# Mutational analysis of a nanobody designed against a DUF3592 domain-containing protein

The target is a DUF3592 domain-containing protein from an Acidobacteriota bacterium, and the binder is a nanobody (VHH).

Target sequence: MQKSFFRRLVDKILRRNSEDEYRKWLLRYGRVVEGRVIDADDESLNTTTIYYCYHISNVRYESSQLLTPEQGLHRAKYFPGAAVSVRFDPRYPGRAVVE

Starting design: QVQLAESGGGLVQPGGSLRLSCSASGGFFDFPKYGWYRQAPGKQRELVASIGNYSPDGTNYADSVKGRFTISRDNVEKRVYLEMNNLKPEDTAVYYCNAKRFFQRYWGQGTQVTVSS

Folding the sequences together gives this model.
């Protein structure tokens, strides 16, 4: 009913805040490894997704990230072939962000 | 061979809600990126929403759907969802599920969403 609509709106806001906090946590507490950008595409005029890989103890991980607005200002750092700094969660190494 | 299947489309009145689902079968399932795209008659296919794999910064929405649509993914069930609220006639389109991995792009067959009185 009416509460169901407002509750979904509130849950959406809470979920977004949780995701922002996890990125901050990874940037602060995540372990660092060198990764490599393999592919990139523009989803729209102002959005670029990079696809990258990294290795931890001979295990290969593949992930993607939408470039933040700040990272977009420095897109030359993220072209296919580029080396990147990857912050990952050692408990779940597939969970990562690119600096 | 990966296959994507959409479901949940249909006819709905303006202001209504629909939830689209996309399932992946036949191979690799942990795609770095999933997305929903739509194409209305006479228009180009456009991004609606996209979501990364466990990444806190992988979610993107078209401006026209922000605040109304929510993308999510369930990596255990290998499903991607698009929750659509407050639907408008201009949301009428065929909606396509998309999965992306290094140089690989997979598309579903599409599901029709029609918003009309």
């Amino acid at each position: 009913m009416q509460k169901s609509f407002f509750r979904r709106l509130v849950d959406k806001i809470l979920r977004r805040n949780s995701e922002d906090e996890y990125r901050k946590w990874l940037l602060r507490y995540g372990r660092v490894v060198e990764g490599r950008v393999i592919d990139a595409d523009d989803e729209s005029l102002n959005t670029t997704t990079i696809y990258y890989c990294y290795h931890i103890s001979n295990v290969r991980y593949e992930s993607s990230q939408l470039l933040t607005p700040e990272q977009g200002l420095h897109r030359a750092k993220y072209f296919p072939g580029a080396a990147v700094s990857v912050r990952f969660d050692p408990r779940y190494p597939g969970r990562a962000v690119v600096e | 061979q990966v296959q994507l299947a959409e479901s949940g489309g249909g006819l709905v009145q303006p202001g209504g809600s629909l939830r689209l689902s996309c399932s992946a079968s036949g191979g690799f399932f942990d795609f770095p990126k999933y997305g929903w795209y739509r194409q209305a008659p006479g228009k180009q296919r456009e991004l609606v929403a996209s979501i990364g794999n466990y990444s806190p910064d992988g979610t993107n929405y078209a401006d026209s759907v922000k605040g109304r649509f929510t993308i999510s993914r369930d990596n255990v069930e290998k499903r991607v969802y698009l929750e659509m609220n407050n639907l408008k006639p201009e949301d009428t389109a065929v909606y396509y599920c998309n999965a992306k991995r290094f140089f690989q792009r997979y598309w579903g067959q599409g599901t029709q969403v029609t918003v009309s009185s």

Numbering is sequential along each chain and follows no antibody scheme. The target site comprises an acidic stretch (Asp39, Asp41, Glu43), a strand surface (Ile38, Tyr51, Glu62 to Leu66), and a helical patch (Glu19, Tyr22, Arg23, Leu26) near Arg95 and Val97.

Each candidate is made from, and compared with, the baseline, meaning the best design so far. All structures and effects on binding are computed, not measured.

## 1. P56A

Binder Pro56, in CDR2, rests against target Glu19, Tyr22, Arg23 and Val97. The predicted outcome of P56A is a large loss of engagement. The candidate has no reliable pose, suggesting that the ring supplies packing or loop rigidity that alanine cannot.

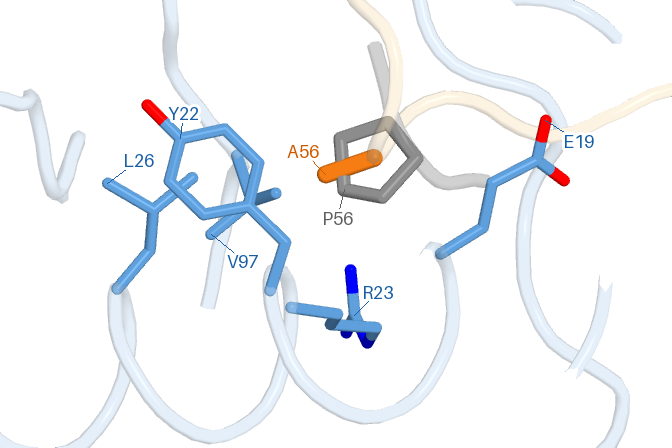
P56A laid onto the baseline pose, with the old side chain gray, the new one orange, and target Glu19, Tyr22, Arg23, Leu26 and Val97 blue. Each close-up shows one of several predicted models, with close polar atoms joined by dashes; the text follows the consensus of the predictions, so the two can differ.

## 2. S50T

Binder Ser50, in CDR2, hydrogen-bonds to target Glu43. S50T is predicted to be unfavorable for binding. The candidate cannot be placed with confidence. Threonine keeps the hydroxyl, so its branching near the backbone may be the difficulty.

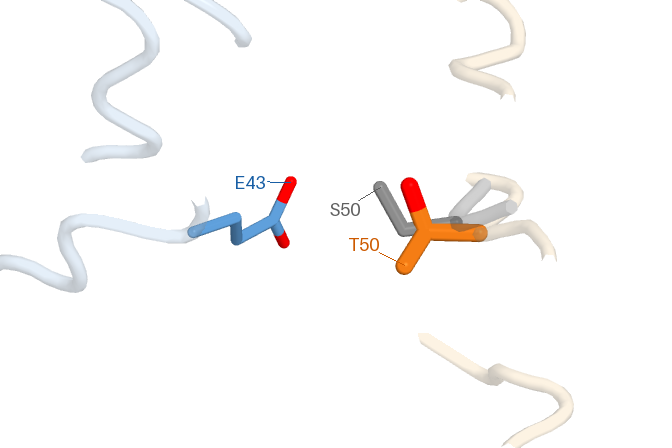
S50T beside target Glu43.

## 3. G58W

Binder Gly58, in CDR2, only grazes target Leu66. Compared with the baseline, G58W is predicted to enhance affinity, and it is carried forward. The tryptophan packs against target Arg23, Gln65 and Leu66, while binder Asn53 gains hydrogen bonds to target Ser63 and the Glu62 backbone. The broad indole probably covers surface that glycine leaves unused.

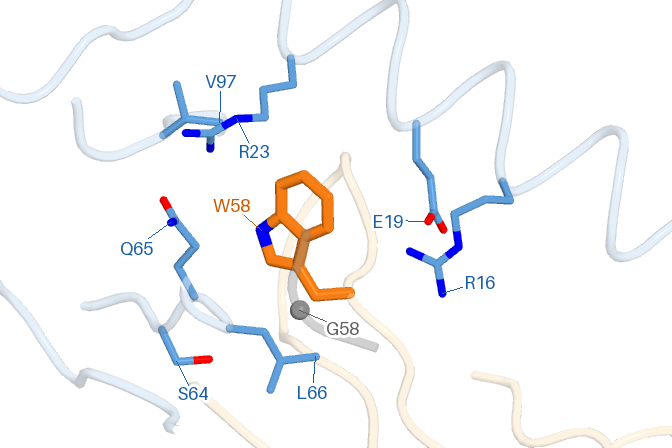
G58W with target Arg23, Gln65 and Leu66.

## 4. F102N

Binder Phe102, in CDR3, contacts target Ile38, Tyr51, Tyr52, Cys53 and Glu62. Set against the baseline, F102N shows inferior computed binding. Asparagine retains only the Ile38 contact, and is probably too small and polar for this largely hydrophobic patch.

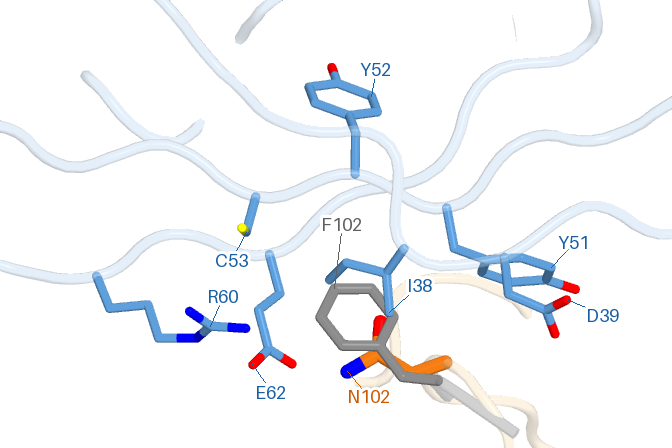
F102N with target Ile38, Tyr51, Tyr52, Cys53 and Glu62.

## 5. S50L and Y54H

In the baseline's CDR2, Ser50 now just brushes target Glu43, and Tyr54 lies against target Gly94. When S50L and Y54H are modeled together, the complex is stabilized, and both enter the baseline.

Leu50 reaches target Ser44, and His54 keeps the Gly94 contact. Binder Lys33 shifts its hydrogen bond from target Thr49 to Tyr51, and binder Lys100 replaces Arg105 as the partner of target Asp39. The gain may reflect this rearrangement, but this candidate does not separate the two mutations.

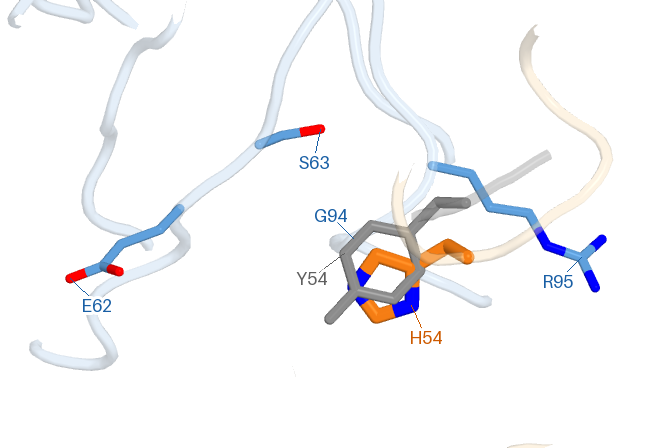
Y54H with target Glu62, Ser63, Gly94 and Arg95.

## 6. W58N

Binder Trp58 now covers target Thr49, Ser64 and Leu66, and hydrogen-bonds to the backbone and side chain of Ser64. For W58N, the computed result is a large loss of engagement. No dependable pose emerges. Asparagine can also form hydrogen bonds, so the indole's size likely matters.

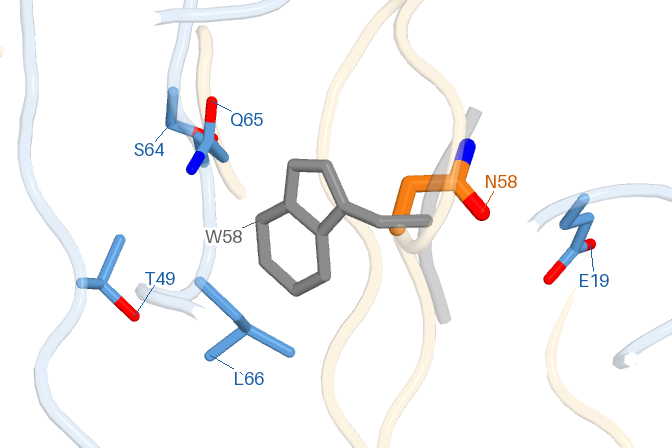
W58N with target Thr49, Ser64 and Leu66.

## 7. P32R

Binder Pro32, in CDR1, sits on target Tyr51, Glu62 and Ser63, and its backbone hydrogen-bonds to Ser64. P32R is unfavorable for predicted binding. Arginine keeps the Tyr51 and Ser64 interactions and forms a salt bridge with Glu62, but binder Asn53 loses both its hydrogen bonds. The new charge pair apparently does not make up for proline's compact fit.

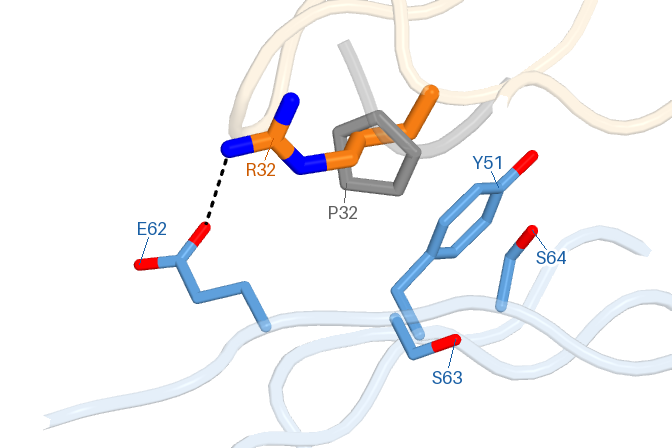
P32R with target Tyr51, Glu62, Ser63 and Ser64.

## 8. N53Y

Binder Asn53, in CDR2, hydrogen-bonds to target Ser63 and the Glu62 backbone. Relative to the baseline, N53Y is predicted to reduce affinity sharply. The binding mode becomes uncertain, plausibly because a bulky ring cannot reproduce the short amide's bonds to the strand.

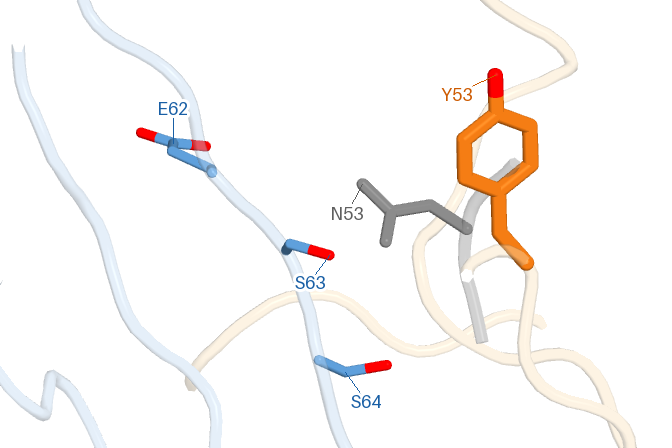
N53Y with target Glu62, Ser63 and Ser64.

## 9. P32N

P32N replaces the binder proline lying against target Tyr51, Glu62 and Ser63. The candidate's modeled binding is inferior to the baseline's. Asparagine keeps Tyr51 and the backbone bond to target Ser64 but loses the other packing, and binder Asp30 comes near the like-charged Glu62. Both replacements point to a preference for proline's rigid ring.

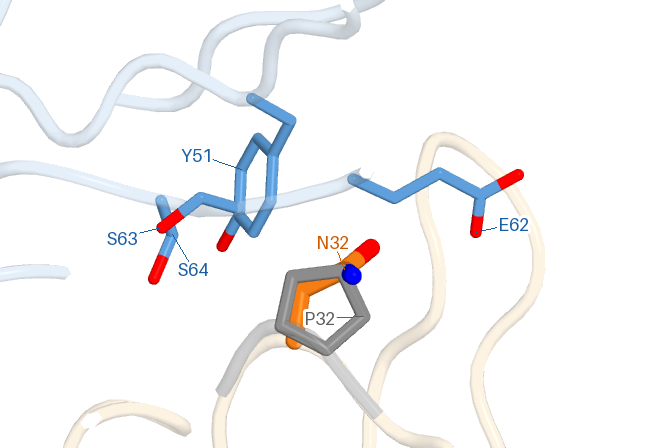
P32N with target Tyr51, Glu62, Ser63 and Ser64.

## 10. R105D

Binder Arg105, in CDR3, forms salt bridges with target Asp41 and Glu43. When R105D is modeled, the complex is destabilized. Aspartate makes no persistent contact, and binder Phe102 and Phe103 each lose some packing. Removing a positive charge opposite the acidic stretch is the likely cause.

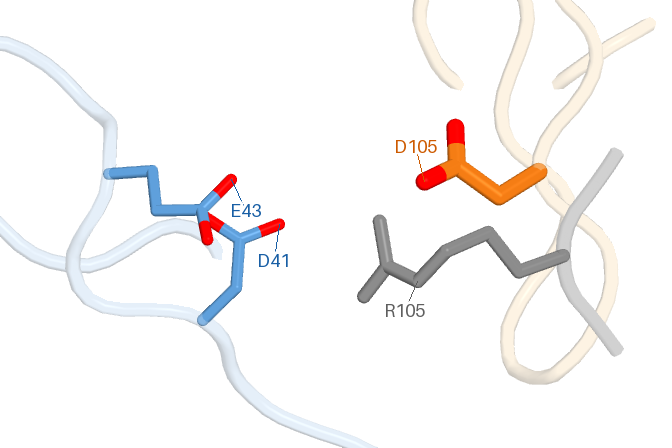
R105D with target Asp41 and Glu43.

## 11. T59P

Binder Thr59, in CDR2, has only marginal contact with target Leu66. The predicted outcome of T59P is a large loss of engagement. Proline finds no steady partner, the pose shifts, and binder Lys33 loses its salt bridges to target Asp41 and Glu43. Proline restricts the backbone and removes an amide hydrogen, which may distort the segment beside binder Trp58.

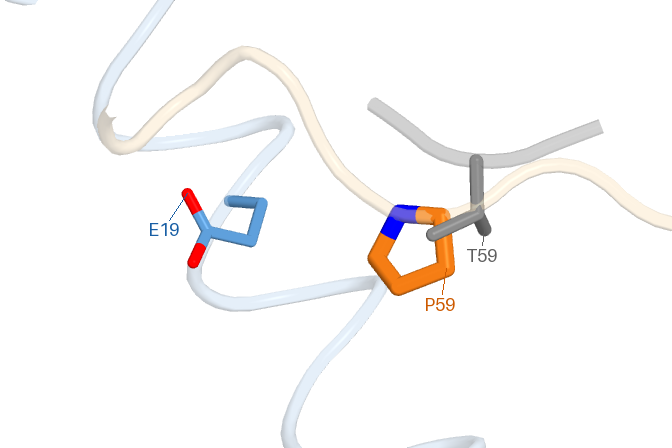
T59P with target Glu19.

## 12. L50Y and F103T

Binder Leu50 touches target Ser44, while Phe103, in CDR3, packs against target Ile38 and Asp39. Together, L50Y and F103T are predicted to be strongly unfavorable for binding. No reliable pose is obtained. Crowding by tyrosine, loss of phenylalanine packing, or both could be responsible.

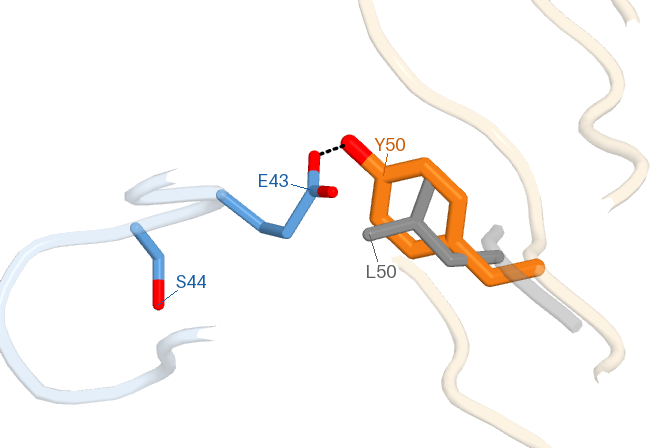
L50Y with target Glu43 and Ser44.

## 13. R105Y

R105Y replaces the binder arginine paired with target Asp41 and Glu43. It is expected to reduce affinity relative to the baseline. Tyrosine holds no lasting contact, and binder Asn60 loses its hydrogen bond to the target Leu45 backbone. With neutral and acidic replacements both falling short, positive charge appears to matter here.

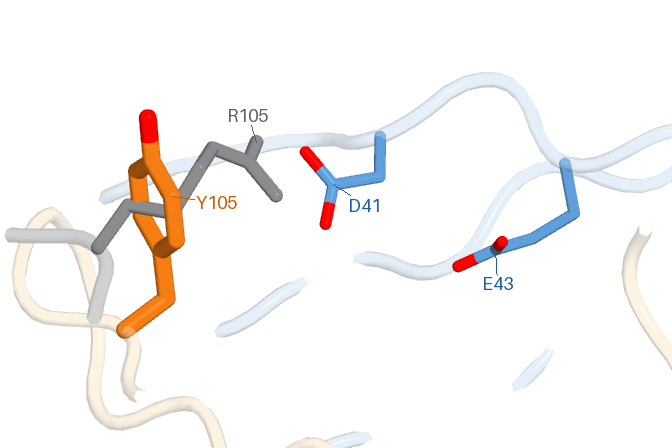
R105Y with target Asp41 and Glu43.

## 14. K100M

Binder Lys100, in CDR3, forms salt bridges with target Asp39 and Asp41 and leans on Tyr51. Set against the baseline, K100M shows far inferior predicted binding. Its placement is uncertain. Methionine offers a similarly long but uncharged chain, which implicates the salt bridges.

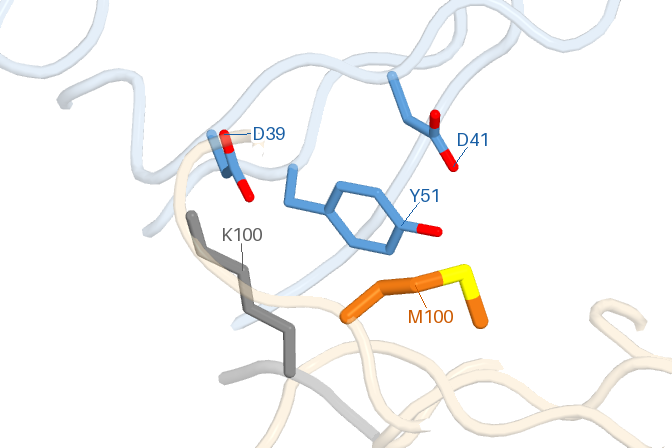
K100M with target Asp39, Asp41 and Tyr51.

## 15. G52M

Binder Gly52, in CDR2, makes slight contact with target Ser64. With G52M, the modeled complex is greatly destabilized. No convincing pose remains. There may be no room for a long side chain, or the loop may need glycine's backbone freedom.

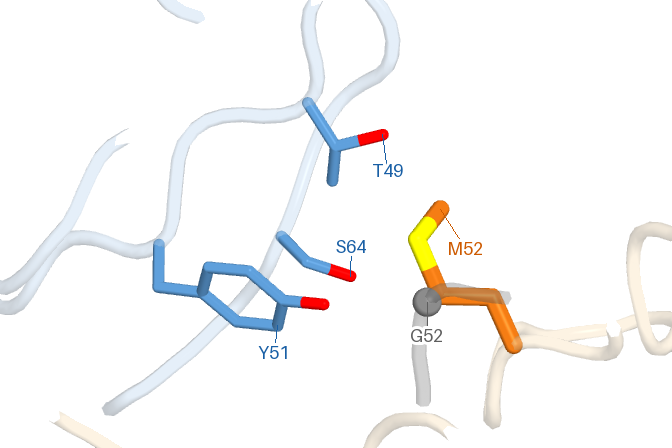
G52M with target Thr49, Tyr51 and Ser64.

## 16. D57L

Binder Asp57, in CDR2, scarcely reaches target Glu19. The computed outcome of D57L is improved engagement, and it joins the baseline. Leucine packs against Glu19 and hydrogen-bonds to it through its own backbone. Binder Ser55 gains contact with target Tyr22, and binder Pro56 with target Arg23 and Leu26. Removing a negative charge near Glu19 probably lets the loop settle against the helix.

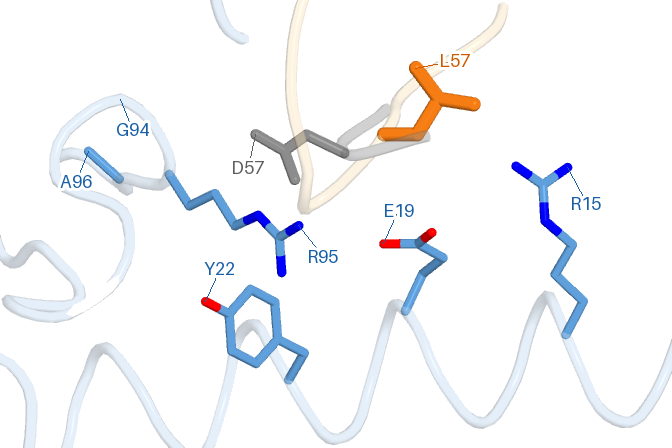
D57L with target Glu19, Tyr22 and Arg95.

## 17. L50S

L50S restores the binder's original serine where leucine touches target Ser44. The mutation is neutral for predicted binding, and the baseline keeps leucine. Serine makes no consistent contact, while binder Leu47 picks up target Glu43. Leucine thus seems dispensable, hinting that Y54H contributes more to their joint gain, although the background now differs.

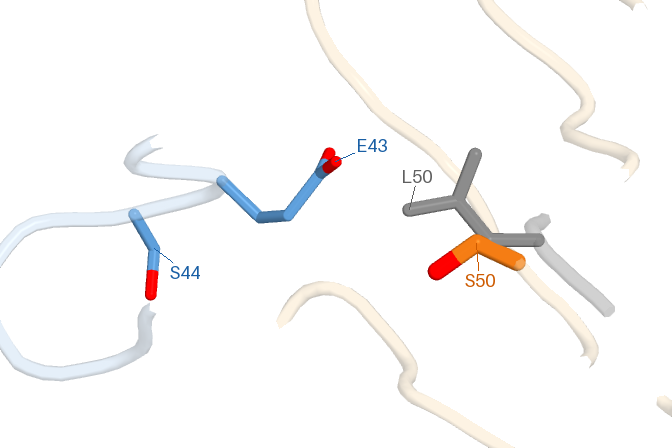
L50S with target Glu43 and Ser44.

## 18. P32R and K100R

Binder Pro32 contacts target Tyr51 and Glu62 to Ser64, and binder Lys100 pairs with target Asp39 and Asp41. P32R with K100R is predicted to reduce affinity greatly. The pose is unresolved. P32R alone costs less on an earlier baseline, so the bulkier charged group at position 100 may add a penalty, but K100R is not tested alone.

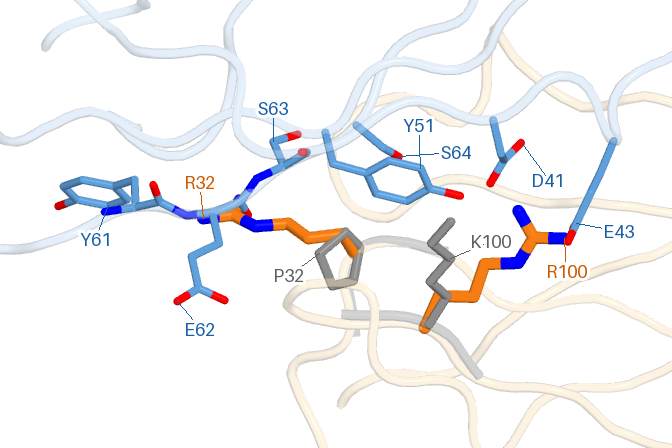
P32R and K100R laid onto the baseline pose, with target Asp41, Tyr51 and Glu62.

## 19. S55R

Binder Ser55, in CDR2, touches target Tyr22 and Arg95. The computed binding of S55R is essentially indistinguishable from that of the baseline, which stays unchanged. Arginine keeps both contacts and adds a salt bridge to target Glu19, perhaps offset by repulsion from Arg95.

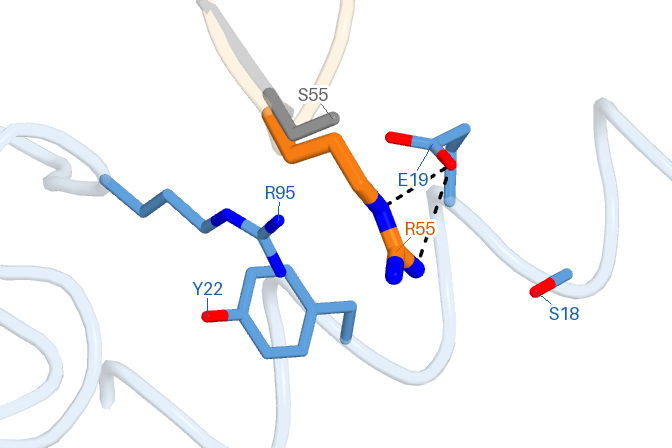
S55R with target Glu19, Tyr22 and Arg95.

## Final design and target preferences

The best design is candidate 16, carrying S50L, Y54H, D57L and G58W. It is predicted to bind far better than the starting design, with a confidently modeled interface.

Final sequence: QVQLAESGGGLVQPGGSLRLSCSASGGFFDFPKYGWYRQAPGKQRELVALIGNHSPLWTNYADSVKGRFTISRDNVEKRVYLEMNNLKPEDTAVYYCNAKRFFQRYWGQGTQVTVSS

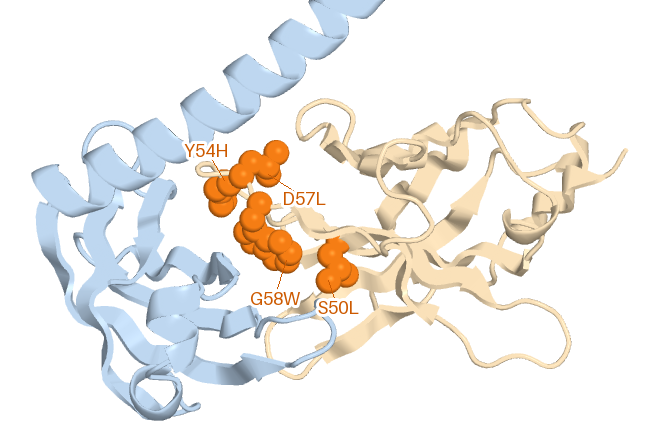
The final complex, with the target pale blue, the binder pale orange and the mutated side chains as orange spheres.

The predictions favor positive charge opposite the target's acidic stretch, supplied by binder Lys33, Lys100 and Arg105. On the strands, they favor large aromatics at binder positions 58 and 102, probably also 103, alongside a compact Pro32 and a short, hydrogen-bonding Asn53. Against the helix, they favor binder Pro56 beside an uncharged Leu57. Binder position 50 accepts serine or leucine, though threonine fares worse, and position 55 accepts serine or arginine.

The predictions argue against neutralizing binder Lys100 or Arg105, shrinking the interface aromatics, or replacing Pro32 or Pro56. They also disfavor bulk at binder positions 52 and 53 and proline at 59. Sparse contact alone does not identify room for improvement: enlarging binder Gly58 improves modeled binding, whereas enlarging Gly52 severely weakens it.